# Antibody substitutions against ribosomal protein uS9

The starting design is an antibody Fv with no reliably predicted position on its target, the bacterial small ribosomal subunit protein uS9. Nothing here is measured: all structures and binding effects are computed.

Target: MIQESVATGRRKQAVSSVRLRSGNGKIDVNGKTLEQYFPLEVQRATILAPLRMLGDVNSFDLIIRVSGGGVQGQVIATRLGLARAVLQEKEDMKQELKAQGFLTRDPRKKERKKYGRKKARKSFQFSKR

Starting design: VH: EVQLVQSGAEVKKPGESLKISCKGSGYTFTHGNIGWVRQMPGKGLEWMGYIILNVDLTRYSEKFKVQVTISADKSISTAYLQWSSLKASDTAMYYCARGGNVDTGITAMDVWGQGTLVTVSS VL: DIVMTQTPLSLSVTPGQPASISCRSSQSLLDVLGLQLLHWYLQKPGQSPQLLIYEASNRFSGVPDRFSGSGSGTDFTLKISRVEAEDVGVYYCMQSLKPIYTFGQGTKVEIK

Predicted complex (target, then binder):
């Protein structure tokens, strides 16, 4: 039984918080319907692609709070947030989500890698074999 | 070739338990759902519920929610429909069907098992 | 629950003549991806149901082109341009927009 899963996705300056729960296909984006907020079908298909891996998009409710960046950034941030929410429910889906590219972030400049800071690099170095 | 093969016919008495099976082959079993459909003698089709295999999420028609349990063993590509205490009114044909397969993109139940006849009589 | 209503419930057709079956849903079956989540199945005597038309208008693999589906929203139609003896059976519409999924009552098609 799926409880509520909450995860965040980021793309450039866009940030999207995605809540996933069992439901009847109701999707709220900043207080609007998915179609109202993302009017293009390609945008909606992109966002919901991780959920289609579950075989029934309409069995789930989503509450999405997205801000910042442009529309395409928000679309990708939301897809990443949704993919992470799915992963919290089922860790063994990680390989499939990776294979579809739903957990991939855009490569970042050196500054963004430094935002992960030296502590992140030091941790990586001890396991870098 | 994609197939769903169900366990054989069952003759039971009221109060007995029963677990019938539906084995998938020829496709990646976890890439969709398995639904169960009841057909009482001379009647139409009734959707009972399904399991979304990737997340083990079950959904039941309200009519069946208390009466049956849907489960799966993904290691052997098999879904199950189970009663803890059968009633004579459970006499019916039971079908499993694959739906929402992500590889085909078809949302409908596109592959059906051959059916399992369950007869419950005293 | 979304109620699915088929008309007629029984249909007797002379071979070679057209047949038409209506399915009406209690609410729109249009999903957020623009798909009409209405499907048509045929159950021939003594057999499992088989998919004919998915998502309102797409013929499933191996289904003869005399079968066609149309409609949107709440009103859907299955047509058989020329009924053949092998088309005998019970036809069901089914919605997969919202669990609980639901079937229509069925339309029995016979040859006269």
């Amino acid at each position: 039984m799926i409880q509520e899963s909450v995860a965040t996705g980021r793309r450039k300056q866009a940030v999207s918080s995605v809540r996933l729960r069992s439901g009847n296909g109701k999707i709220d984006v900043n207080g609007k319907t998915l179609e109202q907020y993302f009017p293009l079908e390609v945008q909606r298909a992109t966002i919901l692609a991780p959920l289609r891996m579950l075989g029934d998009v309409n069995s789930f409710d989503l509450i999405i709070r997205v801000s910042g960046g442009g529309v395409q950034g928000q679309v990708i941030a939301t897809r990443l947030g949704l993919a992470r929410a799915v992963l919290q429910e089922k860790e063994d889906m990680k390989q499939e989500l990776k294979a579809q590219g739903f957990l991939t972030r855009d490569p970042r400049k050196k500054e963004r890698k430094k935002y992960g800071r030296k502590k992140a690099r030091k941790s990586f170095q001890f396991s870098k074999r | 070739e994609v197939q769903l093969v169900q366990s054989g016919a069952e003759v039971k008495k009221p109060g007995e338990s029963l677990k019938i099976s539906c084995k998938g082959s020829g496709y990646t079993f976890t890439h969709g759902n398995i639904g169960w459909v009841r057909q009482m003698p001379g009647k139409g089709l009734e959707w009972m519920g399904y399991i979304i295999l990737n997340v083990d999420l079950t959904r039941y028609s309200e009519k069946f929610k208390v009466q049956v349990t849907i489960s799966a063993d993904k290691s052997i590509s098999t879904a199950y429909l189970q009663w803890s205490s059968l009633k004579a009114s459970d006499t019916a044909m039971y079908y499993c069907a694959r739906g929402g397969n992500v590889d085909t993109g078809i949302t409908a139940m596109d592959v059906w098992g051959q059916g399992t006849l369950v007869t419950v009589s005293s | 629950d979304i109620v699915m209503t088929q008309t007629p419930l029984s249909l007797s057709v002379t071979p070679g003549q057209p047949a038409s079956i209506s399915c009406r849903s209690s609410q729109s079956l249009l999903d957020v991806l623009g798909l009409q989540l209405l499907h048509w199945y045929l159950q021939k005597p003594g057999q499992s149901p088989q998919l004919l038309i998915y998502e309102a208008s797409n013929r499933f693999s191996g289904v003869p082109d005399r079968f066609s589906g149309s409609g949107s929203g709440t009103d859907f139609t299955l047509k058989i341009s020329r009924v053949e003896a092998e088309d005998v059976g019970v036809y069901y519409c089914m919605q997969s927009l919202k669990p609980i999924y639901t079937f229509g009552q069925g339309t029995k098609v016979e040859i006269k």

H: and L: mark the antibody's heavy and light chains, and unprefixed residues belong to the target. Numbering is sequential along each chain. The parent is the best design so far.

## Round 1: H:p.Val55Ile

Does H:p.Val55Ile outperform the starting design?

Result: No, it is predicted to underperform and is dropped. Neither version of this CDR-H2 position gives a dependable pose, so contacts cannot explain why.

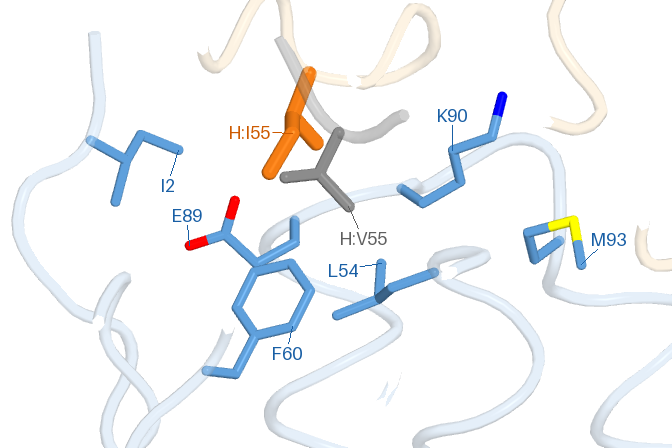
H:p.Val55Ile, old side chain gray and new orange, with target residues including Leu54 and Phe60 in blue. These views use one predicted model apiece and draw its polar contacts as dashes; only those that persist from model to model count as bonds in the text.

## Round 2: H:p.Asn54Arg

Which binds more strongly, H:p.Asn54Arg or the parent?

Result: The variant is predicted to be far stronger and becomes the parent. A defined pose emerges, with this CDR-H2 arginine lying against Leu54 and Met93, forming salt bridges to Asp92 and Glu96, and making a backbone hydrogen bond with Lys90. Its long stem and positive tip seem to suit a hydrophobic patch edged by acids.

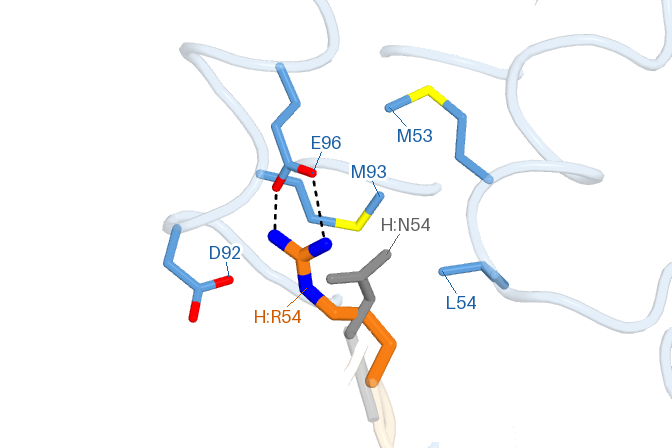
H:p.Asn54Arg with Leu54, Asp92, Met93 and Glu96.

## Round 3: H:p.Arg54Val

Is H:p.Arg54Val predicted to bind more strongly?

Result: No, far more weakly, so arginine stays. The pose becomes uncertain again. Short, uncharged valine cannot replace the salt bridges, which suggests that hydrophobicity alone is insufficient here.

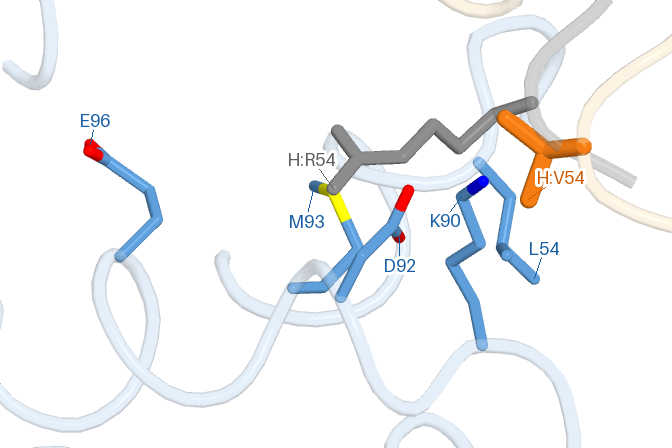
H:p.Arg54Val with Asp92, Met93 and Glu96.

## Round 4: H:p.Tyr50Thr/H:p.Leu57Lys/L:p.Leu37Val

Would adopting H:p.Tyr50Thr/H:p.Leu57Lys/L:p.Leu37Val improve binding?

Result: No, a large setback is predicted, and the parent stands. In the parent, H:Tyr50 hydrogen-bonds to Asp56 and Ser59, H:Leu57 rests against Ser22 and Phe60, and L:Leu37 grazes Asn58. The variant cannot be placed reliably. Lysine's charge may suit Phe60 poorly, but no substitution is isolated.

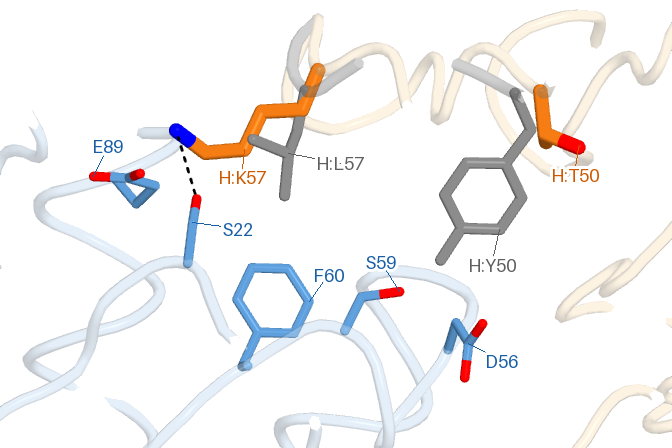
H:p.Tyr50Thr/H:p.Leu57Lys with Ser22, Asp56, Ser59 and Phe60.

## Round 5: H:p.Gly100Asp

How does H:p.Gly100Asp change affinity?

Result: It sharply lowers predicted affinity and is discarded. The CDR-H3 glycine only brushes Gly55, whereas aspartate presses against Gly55 and Asp56, probably repelling the latter. CDR-H2 also loses contacts with Met1 and Lys90.

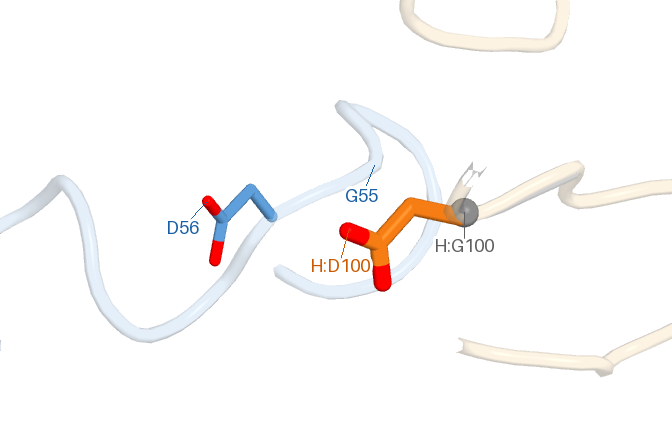
H:p.Gly100Asp with Gly55 and Asp56.

## Round 6: H:p.Val55Ile/H:p.Val102Thr/L:p.Leu97Arg

Is H:p.Val55Ile/H:p.Val102Thr/L:p.Leu97Arg neutral for binding?

Result: No, it is predicted to help, and all three carry forward. H:Ile55 adds packing against Phe60 but loses a backbone hydrogen bond to Met1. H:Thr102 meets Met53 as valine does, and L:Arg97 replaces a backbone hydrogen bond to Asn58 with a side-chain one.

The pose shifts, bringing H:Arg59 to the Ser59 backbone, L:Asp31 to Asn58 and L:Pro99 to Asn24, while H:Arg54 loses its bonds to Lys90 and Asp92. No single substitution can take the credit.

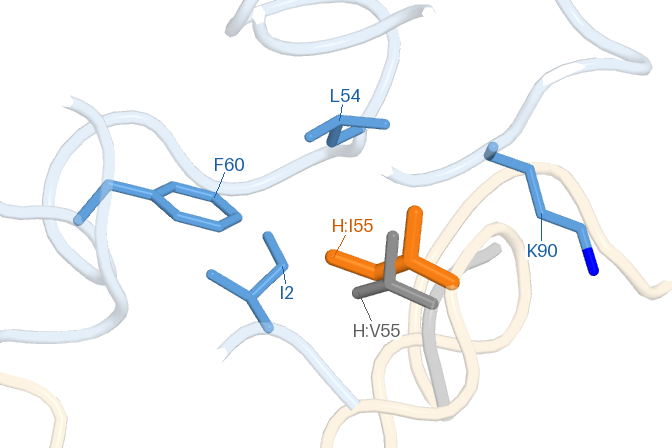
H:p.Val55Ile with Ile2, Leu54, Phe60 and Lys90.

## Round 7: H:p.Gly105Ala/L:p.Asp31Arg/L:p.Leu37Tyr

Does H:p.Gly105Ala/L:p.Asp31Arg/L:p.Leu37Tyr outperform the parent?

Result: No, it is predicted to fall far short and is dropped. H:Ala105 meets Gly55 and Asp56, where glycine has no stable contact. Both CDR-L1 positions leave Asn58: L:Arg31 forms a salt bridge with Glu91, and L:Tyr37 hydrogen-bonds to Glu89. These contacts belong to a different pose, which apparently compensates poorly for the old one.

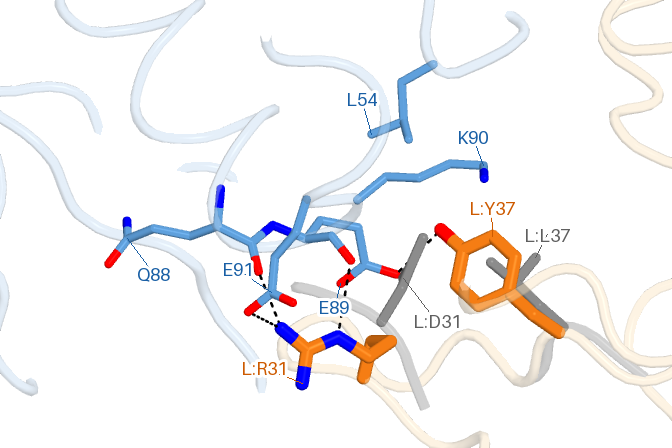
L:p.Asp31Arg/L:p.Leu37Tyr with Glu89, Lys90 and Glu91, the parent overlaid on the new pose.

## Round 8: L:p.Arg97Asn

Which binds more strongly, L:p.Arg97Asn or the parent?

Result: The parent is predicted to be stronger and stays. This CDR-L3 position reverts to a backbone hydrogen bond with Asn58, and L:Asp31 loses its bond there. Arginine's longer reach may serve this target loop better.

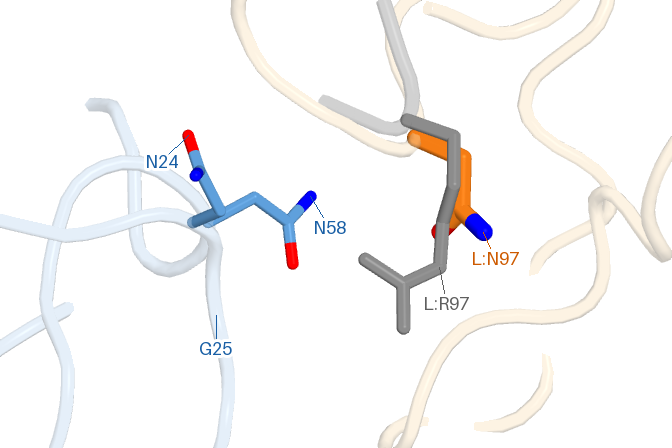
L:p.Arg97Asn with Asn24, Gly25 and Asn58.

## Round 9: H:p.Arg54Asn

Is H:p.Arg54Asn predicted to bind more strongly?

Result: No, much more weakly, so it is rejected. Asparagine keeps the packing against Leu54 and Met93 and bonds to the Met53 backbone, but forfeits the Glu96 salt bridge. L:Val32 also leaves Glu35. A new hydrogen bond from H:His31 to Glu96 seems a poor substitute for the charge pair.

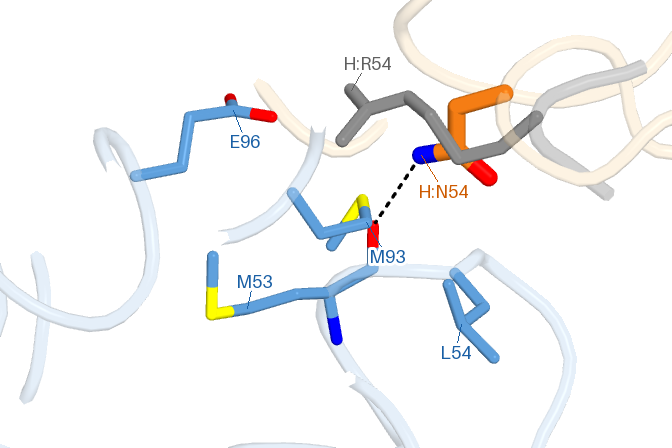
H:p.Arg54Asn with Met53, Leu54, Met93 and Glu96.

## Round 10: H:p.Leu53Val

Would switching to H:p.Leu53Val improve binding?

Result: No, the predicted change is lateral, and leucine stays. Neither side chain consistently touches the target, which probably explains the tolerance.

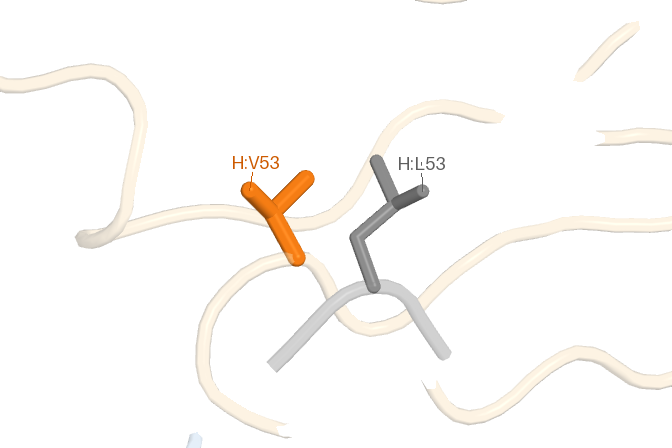
H:p.Leu53Val, with no target residue near enough to draw.

## Round 11: L:p.Tyr101Arg

How does L:p.Tyr101Arg change affinity?

Result: It raises predicted affinity and is carried forward. In CDR-L3, a hydrogen bond to Asp56 becomes a salt bridge. The pose shifts, separating H:Ile55 from Lys90 and breaking the bond between L:Asp31 and Asn58, but pairing the acid with a positive charge seems to outweigh these losses.

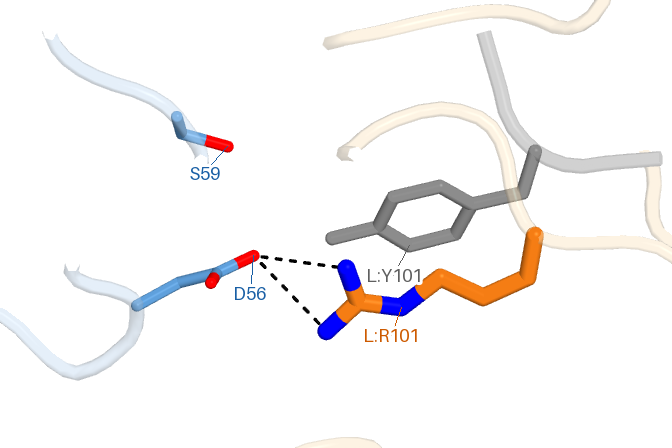
L:p.Tyr101Arg with Asp56 and Ser59.

## Round 12: L:p.Leu33Ile

Is L:p.Leu33Ile neutral for binding?

Result: Yes, as modelled, so the parent stands. Both CDR-L1 isomers lie against helical Ala45 and Arg52, with isoleucine trading Leu48 for Arg44, apparently an even exchange.

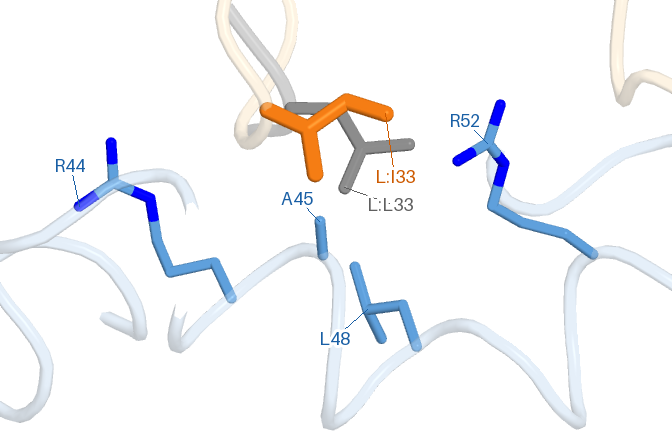
L:p.Leu33Ile with Arg44, Ala45, Leu48 and Arg52.

## Round 13: H:p.Arg59Ser

Does H:p.Arg59Ser outperform the parent?

Result: No, predicted performance is on par, and arginine stays. Serine gives up hydrogen bonds to Asn24 and the Gly23 and Ser59 backbones, and H:Tyr50 loses its hydrogen bonds too. A shifted pose may compensate, as H:Asn33 bonds to the Leu54 backbone and H:Ile52 meets Leu54 and Asp56.

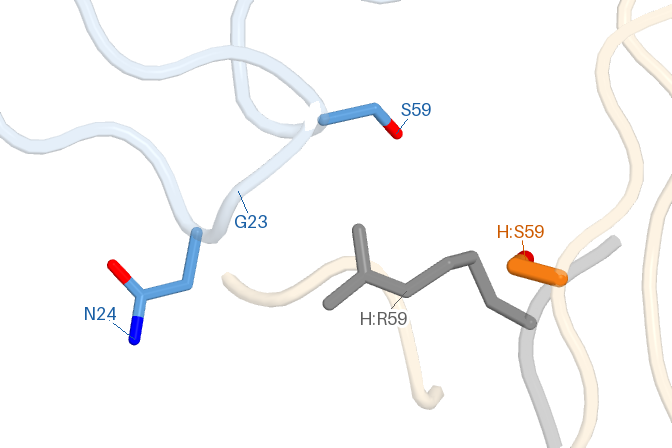
H:p.Arg59Ser with Gly23, Asn24 and Ser59.

## Round 14: L:p.Lys98Gln

Which binds more strongly, L:p.Lys98Gln or the parent?

Result: Neither, by prediction, so the parent remains. Lysine only skims Asn24 and glutamine makes no lasting contact, suggesting that this charge contributes little.

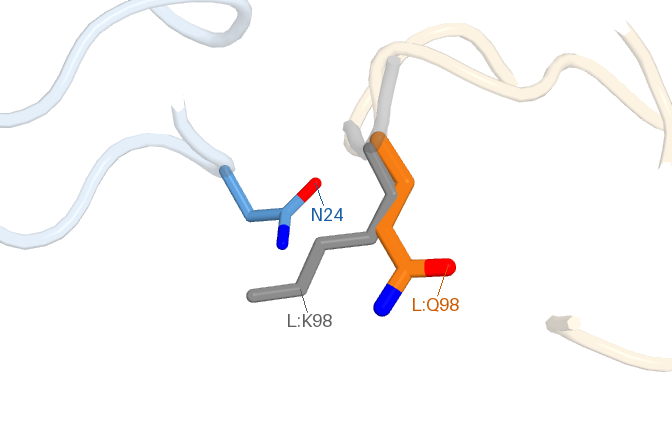
L:p.Lys98Gln with Asn24.

## Round 15: H:p.Tyr50Phe

Is H:p.Tyr50Phe predicted to bind more strongly?

Result: No, it appears comparable, and tyrosine stays. Removing the hydroxyl costs the hydrogen bonds to Asp56 and Ser59, but the ring still rests against Asp56, and H:Ile55 regains Lys90. The ring may matter more than its hydroxyl.

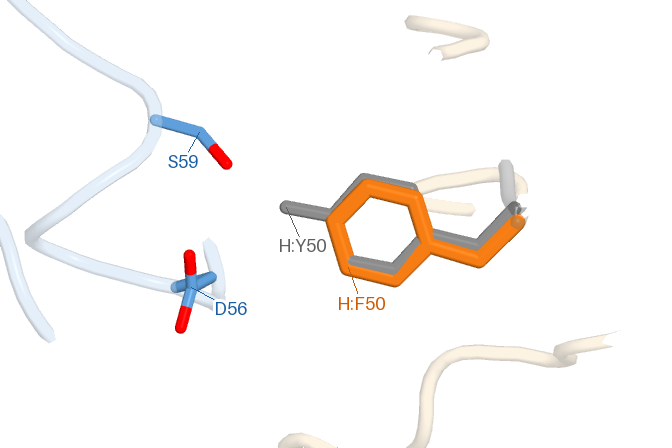
H:p.Tyr50Phe with Asp56 and Ser59.

## Round 16: H:p.Asn33Lys/L:p.Gly34Leu/L:p.Arg97Tyr

Would adopting H:p.Asn33Lys/L:p.Gly34Leu/L:p.Arg97Tyr improve binding?

Result: No, a large setback is predicted, and the parent stands. Glancing contacts give way to a salt bridge from H:Lys33 to Asp56 and packing of L:Leu34 against Glu41, while L:Tyr97 holds Asn58 only by a backbone bond. The pose shifts: H:Arg54 regains Lys90, but H:Leu57 leaves Phe60 and L:Pro99 leaves Ser59. Added bulk or the loss of L:Arg97 may be responsible, though their effects cannot be separated.

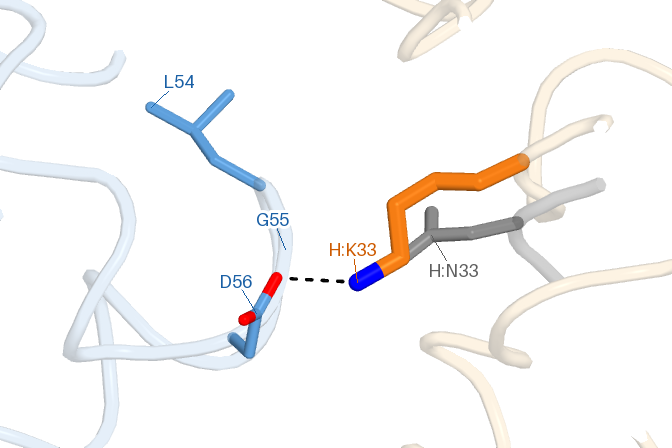
H:p.Asn33Lys with Leu54, Gly55 and Asp56.

## What does this target want?

The best design comes from round 11, carries H:p.Asn54Arg/H:p.Val55Ile/H:p.Val102Thr/L:p.Leu97Arg/L:p.Tyr101Arg, and is predicted to bind far better than the start, with a confidently modelled interface.

Final design: VH: EVQLVQSGAEVKKPGESLKISCKGSGYTFTHGNIGWVRQMPGKGLEWMGYIILRIDLTRYSEKFKVQVTISADKSISTAYLQWSSLKASDTAMYYCARGGNTDTGITAMDVWGQGTLVTVSS VL: DIVMTQTPLSLSVTPGQPASISCRSSQSLLDVLGLQLLHWYLQKPGQSPQLLIYEASNRFSGVPDRFSGSGSGTDFTLKISRVEAEDVGVYYCMQSRKPIRTFGQGTKVEIK

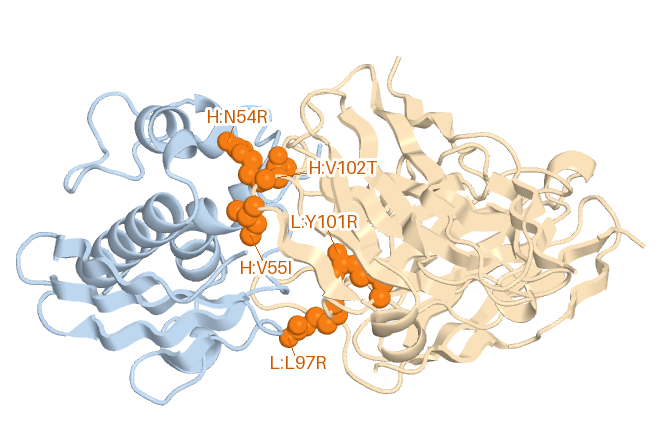
The final complex, target pale blue and binder pale orange, with side chains that differ from the start as orange spheres.

The predictions favor arginine at three sites: above all H:Arg54, lying across Leu54 and Met93 to reach Glu96, then L:Arg101 opposite Asp56 and L:Arg97 at Asn58. Around them, the favored design keeps hydrophobic H:Ile55 and H:Leu57 against Phe60, though their individual benefit is unproven. It accepts either tested aromatic ring at H:50 and leucine or isoleucine at L:33, while H:53, H:59 and L:98 tolerate the substitutions tried.

The predictions disfavor short, neutral residues at H:54 and an acid beside Asp56. They also caution against judging by new contacts alone, since even an added salt bridge can accompany much weaker predicted binding when the pose moves.